The target was an ATP-dependent endonuclease from Bacillota.

Target sequence: MLNDLSAETSKYFMKAPPANILEFAISDRVILVEGPSEYMLFEKFYETVTNHKPETDGVNIIDVRGLSFKRYLELSKLIGEKTAVVTDNDHDYKRHCVDKYSDYAQTNNIKIFFSQDNKQNTFEVVLYNNNRNLCNELFGNAALEYMLKNKTESAYQLLLSEKEIIVPEYIRRAIEWIKE

Starting minibinder sequence: SIEELERRIFRQFRRLNELFGLQRSIAVKERRVDPDGREELAEYARRSDEIAEEMKEHYEELAELIRELRRARR

The two are predicted to dock like this:
């Protein structure tokens, strides 16, 4: 009965990640992000904060694509790789960012970055609140609703606009910390 | 070879992802058990511990493979 955590059941619900594990393995420094929307904009955020491309500083940005950050963080502890996590607070930063990652609080090469304002609960909300005029110009009166329903598409349009994007504070902190 | 190290790294990481999925499945099932079902809860705890021990072995191997890859690329 226990045996029935079968390879077939596991395979059905688990997906092989892309080649991100190799990128992690050969990186000097890593910024882990939750998904494609953050990934698309993160190089632009990095350049805005540092005036460098991430690769110039030996920094690799990896989207975990729905996997738990902990899968990478256990490896960061073992190999000593400098790793920043940029994550949503999901309306409760103490539960979802502090308590959830408490096992890493004393790990010098790992740091978790999030908004301490629970009303700014996801990346899209934070991005909109920092860039209201630009987002309203691109997406209209219901810009935040559009961004929440079309996360990847709206991130792509922001990138294509070639407009200046104000980098959210917690993301700036992550970039500054990984560069140190 | 670097290619062989990379292939072994992929295999270890894939197995870890499978084990994470199994642990999540156990956690979902465990939440549905009657709180008075001590034997069933103990069985789920034992299964979870076995998975955690296997995961530890794969993480240690994966870390060693990564160290070897880094050494080979230098």

Every structure and effect described here came from computational prediction of the interface, and none was measured.

## Candidate 1: position 20

With leucine in place of Phe20 in the binder's first helix, this candidate underperformed the starting design in silico. Phe20 had rested against the target's Arg71, whereas the mutant could not be placed reliably on the target. An aromatic face suits the flat, charged end of an arginine, which may be what leucine lacked. The starting design remained the template.

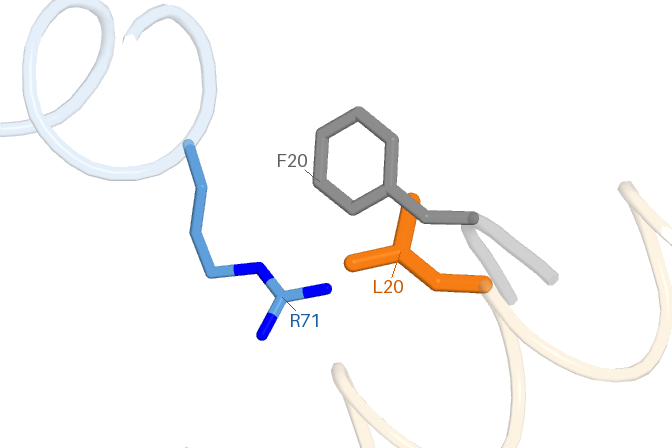
Leucine in place of binder Phe20 near target Arg71, with the old side chain gray, the new one orange and the target blue. The close-ups each come from a single predicted structure, whose polar contacts are dashed; some don't hold up in repeat predictions, and the text doesn't count them.

## Candidate 2: position 25

Glycine in place of Ser25 was computed to be neutral. Neither residue made lasting contact with the target from this first-helix position. The binder's Arg24 no longer sat near the like-charged target Arg71, but no benefit followed, and the mutation was not kept.

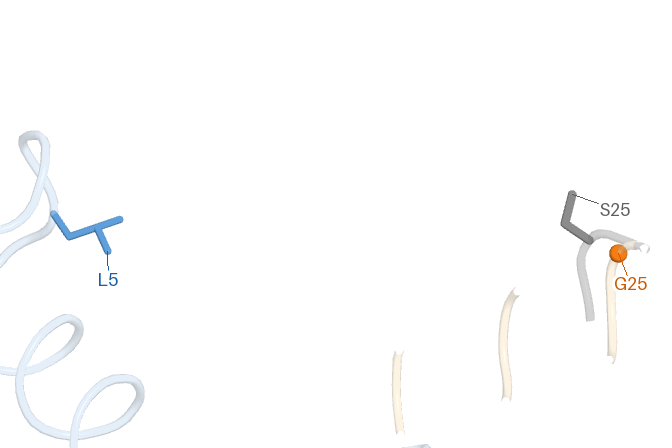
Glycine in place of binder Ser25, with target Leu5.

## Candidate 3: position 47

Methionine in place of Arg47, in the second helix, made no appreciable difference in silico. Both side chains stayed clear of steady contact with the target, so the positive charge seemed dispensable here. Binder Arg24 again lost its proximity to target Arg71. The template stayed as it was.

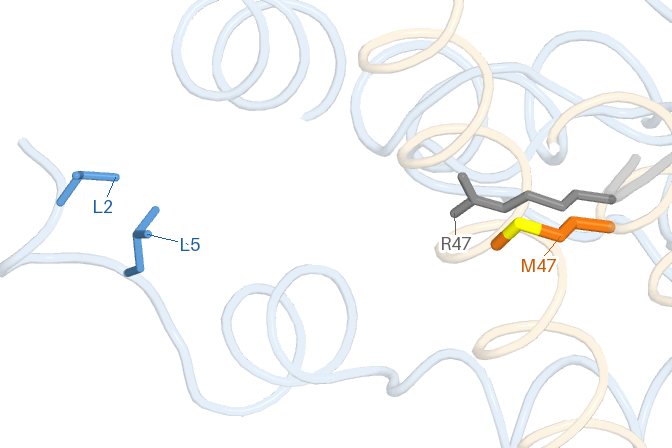
Methionine in place of binder Arg47, with target Leu2 and Leu5.

## Candidate 4: positions 47 and 60

Isoleucine in place of Arg47, together with lysine in place of Glu60, was computed to be strongly unfavorable. No dependable binding mode emerged. In the template, Arg47 had no regular target partner and Glu60 only grazed target Leu78, so the contacts did not explain the loss. A β-branched residue in the second helix or the charge reversal could have been responsible. Both were dropped.

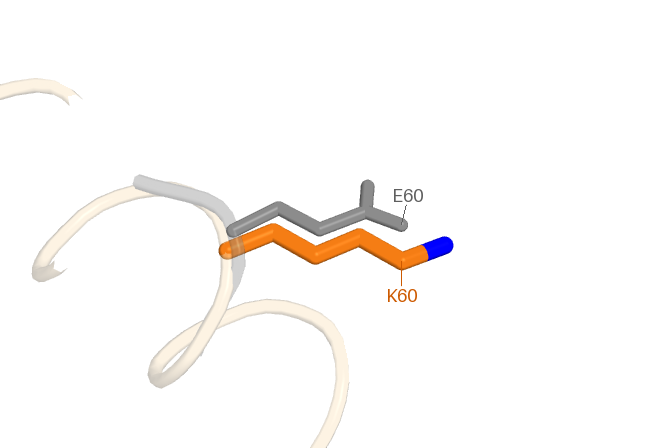
Lysine in place of binder Glu60, with no target residue near enough to draw.

## Candidate 5: positions 14 and 18

A candidate carrying histidine in place of Arg14 and asparagine in place of Glu18 underperformed badly in silico. Its position on the target was uncertain, although neither original residue had made consistent contact. Arg14 and Glu18 lay about a turn apart in the first helix, where opposite charges can stabilize the fold, so an indirect effect was conceivable. The pair was discarded.

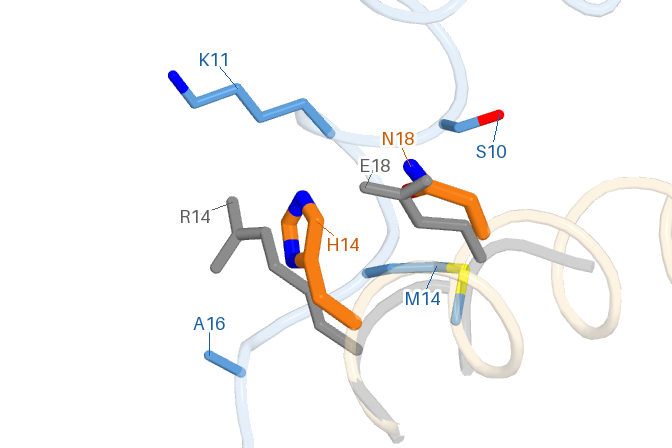
Histidine and asparagine in place of binder Arg14 and Glu18, overlaid on the earlier pose with target Ser10, Lys11, Met14 and Ala16.

## Candidate 6: positions 6 and 66

Tryptophan in place of Glu6 and glutamate in place of Ile66 were together computed to be highly unfavorable. Glu6 had lain against target Leu22 from the first helix, and Ile66 against target Ala25 and Leu75 from the second. The mutant had no trustworthy placement. Burying a carboxylate in that nonpolar patch was a plausible cause, though the bulky tryptophan could also have interfered. Neither was retained.

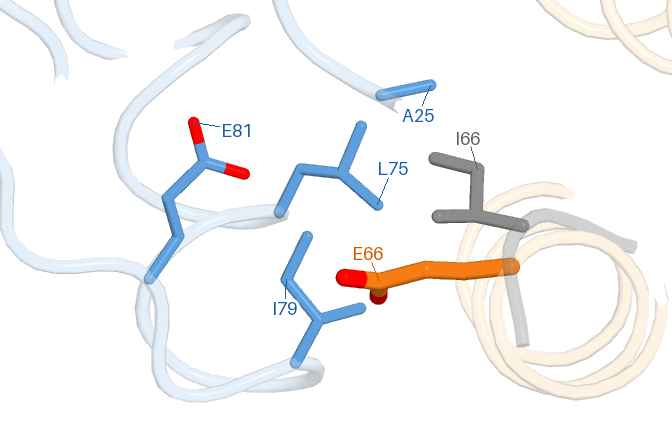
Glutamate in place of binder Ile66, overlaid on the earlier pose with target Ala25, Leu75, Ile79 and Glu81.

## Candidate 7: positions 20 and 70

Combining glutamine in place of Phe20 with valine in place of Arg70 gave a candidate that greatly underperformed in silico. The prediction did not settle on a pose. Besides losing the ring beside target Arg71, the binder lost Arg70, which had hydrogen-bonded to the backbone of target Ala25 and Ser27 and formed a salt bridge with target Glu81. Valine's side chain could do neither job. Either mutation might have done the damage, and both were set aside.

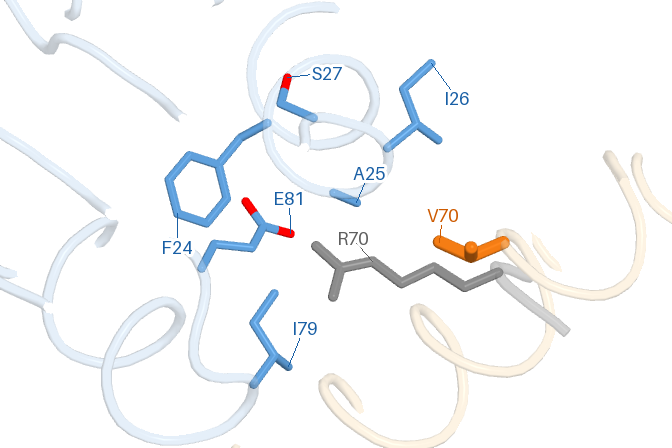
Valine in place of binder Arg70, with target residues including Ala25, Ser27 and Glu81.

## Candidate 8: positions 11 and 24

With glutamate in place of Arg11 and aspartate in place of Arg24, the binder outperformed the template by a wide margin in silico. Position 11 made no steady target contact before or after. Arg24 had put a positive charge near target Arg71, while Asp24 only brushed that residue.

Replacing repulsion with mild attraction was a reasonable explanation. However, Arg24 had moved away in candidates 2 and 3 without benefit, so the added negative charge may have mattered more than relief of repulsion alone. The two first-helix mutations were never separated, and both entered the new template.

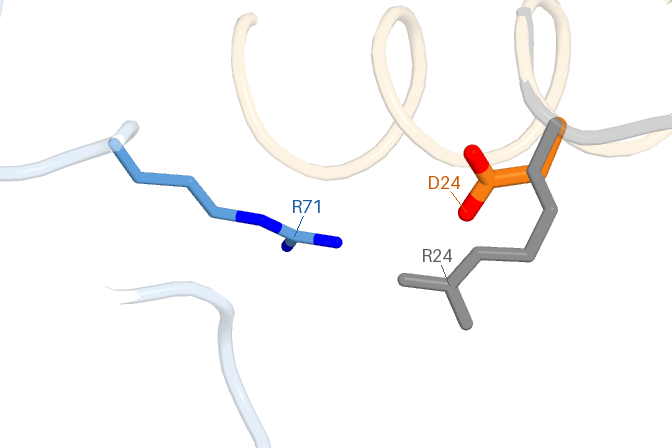
Aspartate in place of binder Arg24 beside target Arg71, with the old binder overlaid on the new pose.

## Candidate 9: positions 9 and 60

Leucine in place of Ile9, paired with methionine in place of Glu60, was computed to be unfavorable. Leu9 kept isoleucine's contacts with target Ile21 and Leu22. Met60 leaned on target Leu78, which glutamate had scarcely reached, and binder Asn17 gained packing against target Arg71. The contacts gave no evident reason for the decline, showing that added packing need not improve a prediction. The template was unchanged.

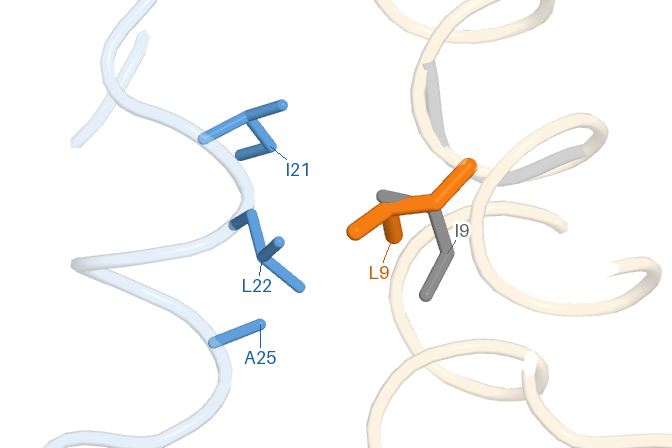
Leucine in place of binder Ile9 near target Ile21, Leu22 and Ala25, with the old binder overlaid on the new pose.

## Candidate 10: position 13

Tryptophan in place of Phe13 outperformed the template in silico. From the first helix, Phe13 had touched target Ile21, Leu67, Arg71 and Tyr72. Trp13 gave up Leu67, kept the others and reached target Pro18. The broader indole probably fitted better between the two target helices, where proline, tyrosine and arginine all offered surfaces suited to an aromatic ring. This single mutation was carried into the template.

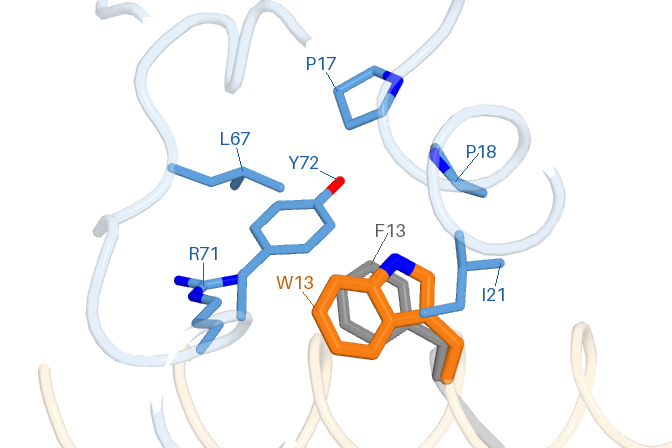
Tryptophan in place of binder Phe13, among target Pro17, Pro18, Ile21, Leu67, Arg71 and Tyr72.

## Candidate 11: positions 31 and 66

Aspartate in place of Arg31 and valine in place of Ile66 left the computed result about the same. Position 31, in the first helix, had no stable target contact in either form. Val66 still met target Ala25 and Ile79 but fell short of Leu75. Elsewhere, binder Leu69 gained contact with target Ile26, and binder Tyr59 lost target Leu78. A smaller nonpolar residue thus appeared tolerable at 66, but neither mutation was adopted.

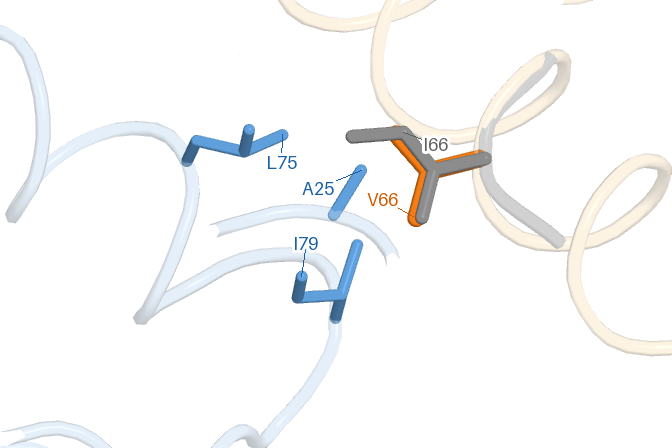
Valine in place of binder Ile66, with target Ala25, Leu75 and Ile79.

## Candidate 12: positions 63 and 67

The binder with histidine in place of Ala63 and glutamate in place of Arg67 underperformed in silico. Ala63 had sat against target Leu78, whose backbone accepted a hydrogen bond from Arg67. His63 took over that bond and contacted both Leu78 and Ile79, while Glu67 made only glancing contact with target Ile79. Glutamate cannot donate to a backbone carbonyl, and histidine may have been a poor substitute or too bulky. These second-helix mutations were not tested apart or kept.

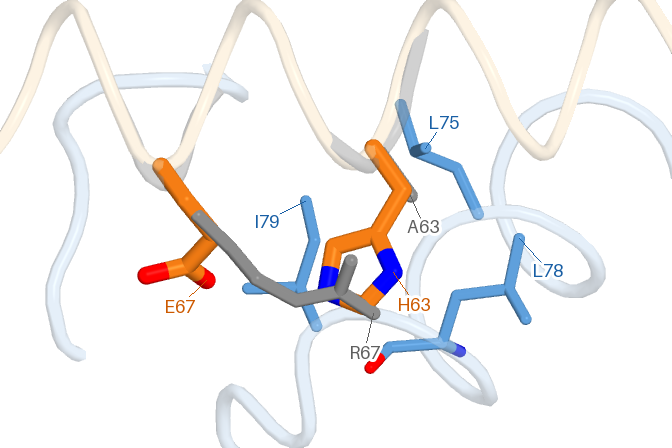
Histidine and glutamate in place of binder Ala63 and Arg67, with target Leu75, Leu78 and Ile79.

## Candidate 13: position 27

Glutamate in place of Ala27 was computed to be neither favorable nor unfavorable. This first-helix position stayed out of regular contact with the target, and extra negative charge there brought no apparent advantage. The template kept its alanine.

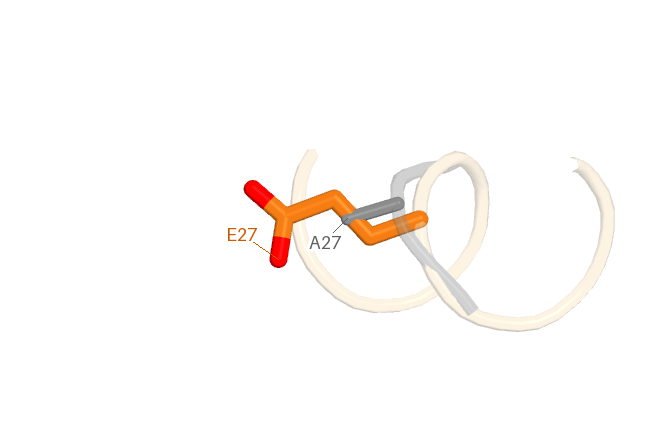
Glutamate in place of binder Ala27, with no target residue within drawing range.

## Candidate 14: positions 20 and 66

Leucine in place of Phe20, this time with valine in place of Ile66, underperformed the template in silico. Leu20 still touched target Arg71. Val66 again lost target Leu75, and binder Tyr59 again lost target Leu78. Since Val66 had been tolerated in candidate 11 and Leu20 alone had been unfavorable in candidate 1, the missing aromatic ring was the likelier cause. Neither mutation went forward.

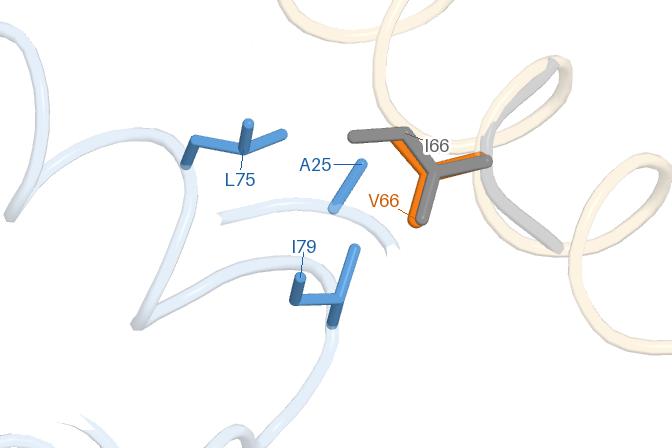
Valine in place of binder Ile66, near target Ala25, Leu75 and Ile79.

## Candidate 15: positions 10 and 27

Valine in place of Phe10, along with glycine in place of Ala27, performed on a par with the template in silico. Phe10 had covered target Pro18, Ala19 and Ile21, whereas Val10 met Pro18 and Leu22. Position 27 remained outside the interface. A smaller hydrophobic side chain seemed able to find alternative packing at position 10, but the template was retained.

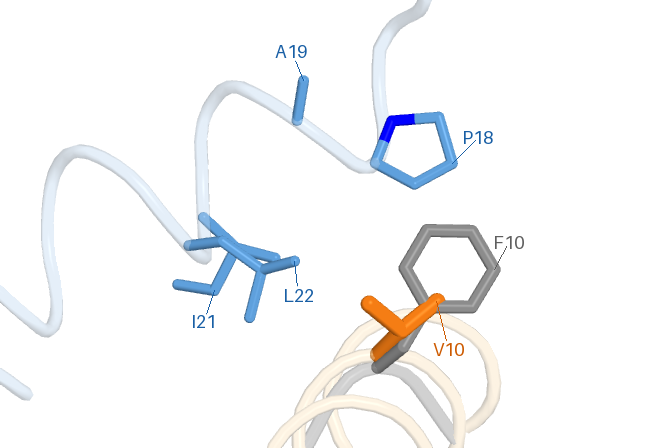
Valine in place of binder Phe10, with target Pro18, Ala19, Ile21 and Leu22.

## Candidate 16: positions 13 and 73

Isoleucine in place of both Trp13 and Arg73 was computed to be markedly unfavorable. Ile13 held on to target Ile21 but lost Pro18, Arg71 and Tyr72, and binder Ile9 also lost target Ile21. Near the end of the second helix, Ile73 touched target Ile26 just as arginine had. The contacts pointed toward an underfilled site at position 13, though a contribution from 73 could not be excluded. Both mutations were rejected.

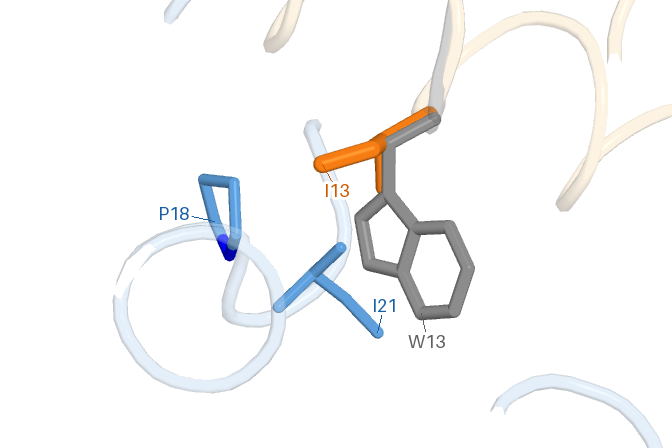
Isoleucine in place of binder Trp13 near target Pro18 and Ile21, with the old binder overlaid on the new pose.

## Candidate 17: positions 10 and 13

With tyrosine in place of both Phe10 and Trp13, the candidate underperformed severely in silico. Tyr10 left target Pro18, Ala19 and Ile21 for Pro17. Tyr13 kept target Ile21 and hydrogen-bonded to Tyr72, but no longer packed against Pro18 or Arg71. Phenylalanine had been workable at both positions, so the hydroxyl groups may have suited this largely nonpolar surface poorly. Their separate effects were unknown, and neither was kept.

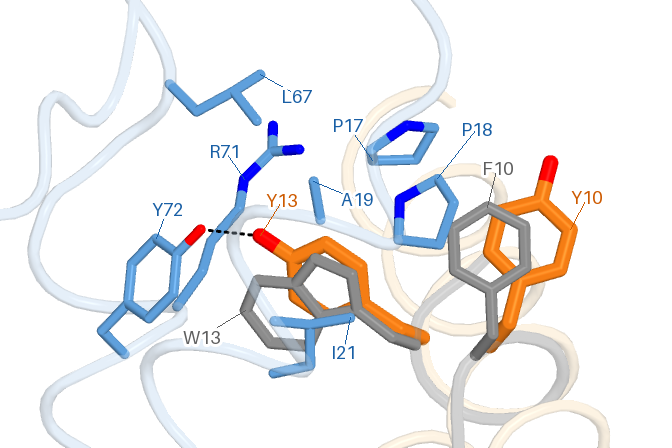
Tyrosine in place of binder Phe10 and Trp13, with target residues including Pro17, Pro18, Ile21, Arg71 and Tyr72.

## The resulting design

Candidate 10 was the best overall, with glutamate in place of Arg11, tryptophan in place of Phe13 and aspartate in place of Arg24. It far outperformed the starting design in silico, and its interface was predicted with confidence.

Final sequence: SIEELERRIFEQWRRLNELFGLQDSIAVKERRVDPDGREELAEYARRSDEIAEEMKEHYEELAELIRELRRARR

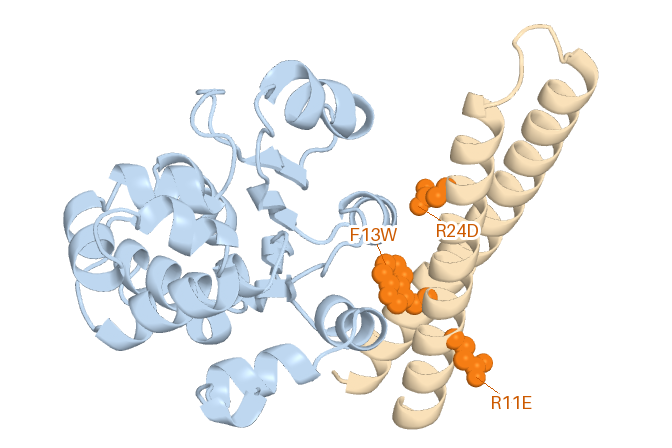
The final complex, with the target pale blue, the binder pale orange and side chains that differ from the start shown as orange spheres.

## What the predictions favored

On the binder's first helix, the predictions favored tryptophan at 13, spanning target Pro18, Ile21, Arg71 and Tyr72. Around target Arg71, they favored phenylalanine over leucine at 20, with Asn17 supplying a hydrogen bond. Acidic residues at 11 and 24 were strongly favored as a pair. Nonpolar residues at 9 and 10 covered the target's surface from Pro18 to Leu22, with valine tolerated at 10.

On the second helix, Tyr59, Leu62, Ala63 and Ile66 formed a nonpolar face against target Ala25, Leu75, Leu78 and Ile79, and valine was also acceptable at 66. Tyr59, Arg67 and Arg70 hydrogen-bonded to the target's backbone, and Arg70 also paired with target Glu81. Tyr59 and Leu62 were never varied, so their roles rested on modelled contacts alone.

The predictions argued against isoleucine or tyrosine at 13, tyrosine at 10, a charge at 66, and removal of the arginines at 67 and 70, although each came with a second mutation. Changes at 25, 27 and 31 offered no computed gain. Other positions with little or no contact were not automatically safe, since the pairs at 14 and 18 and at 47 and 60 were both predicted to be very costly.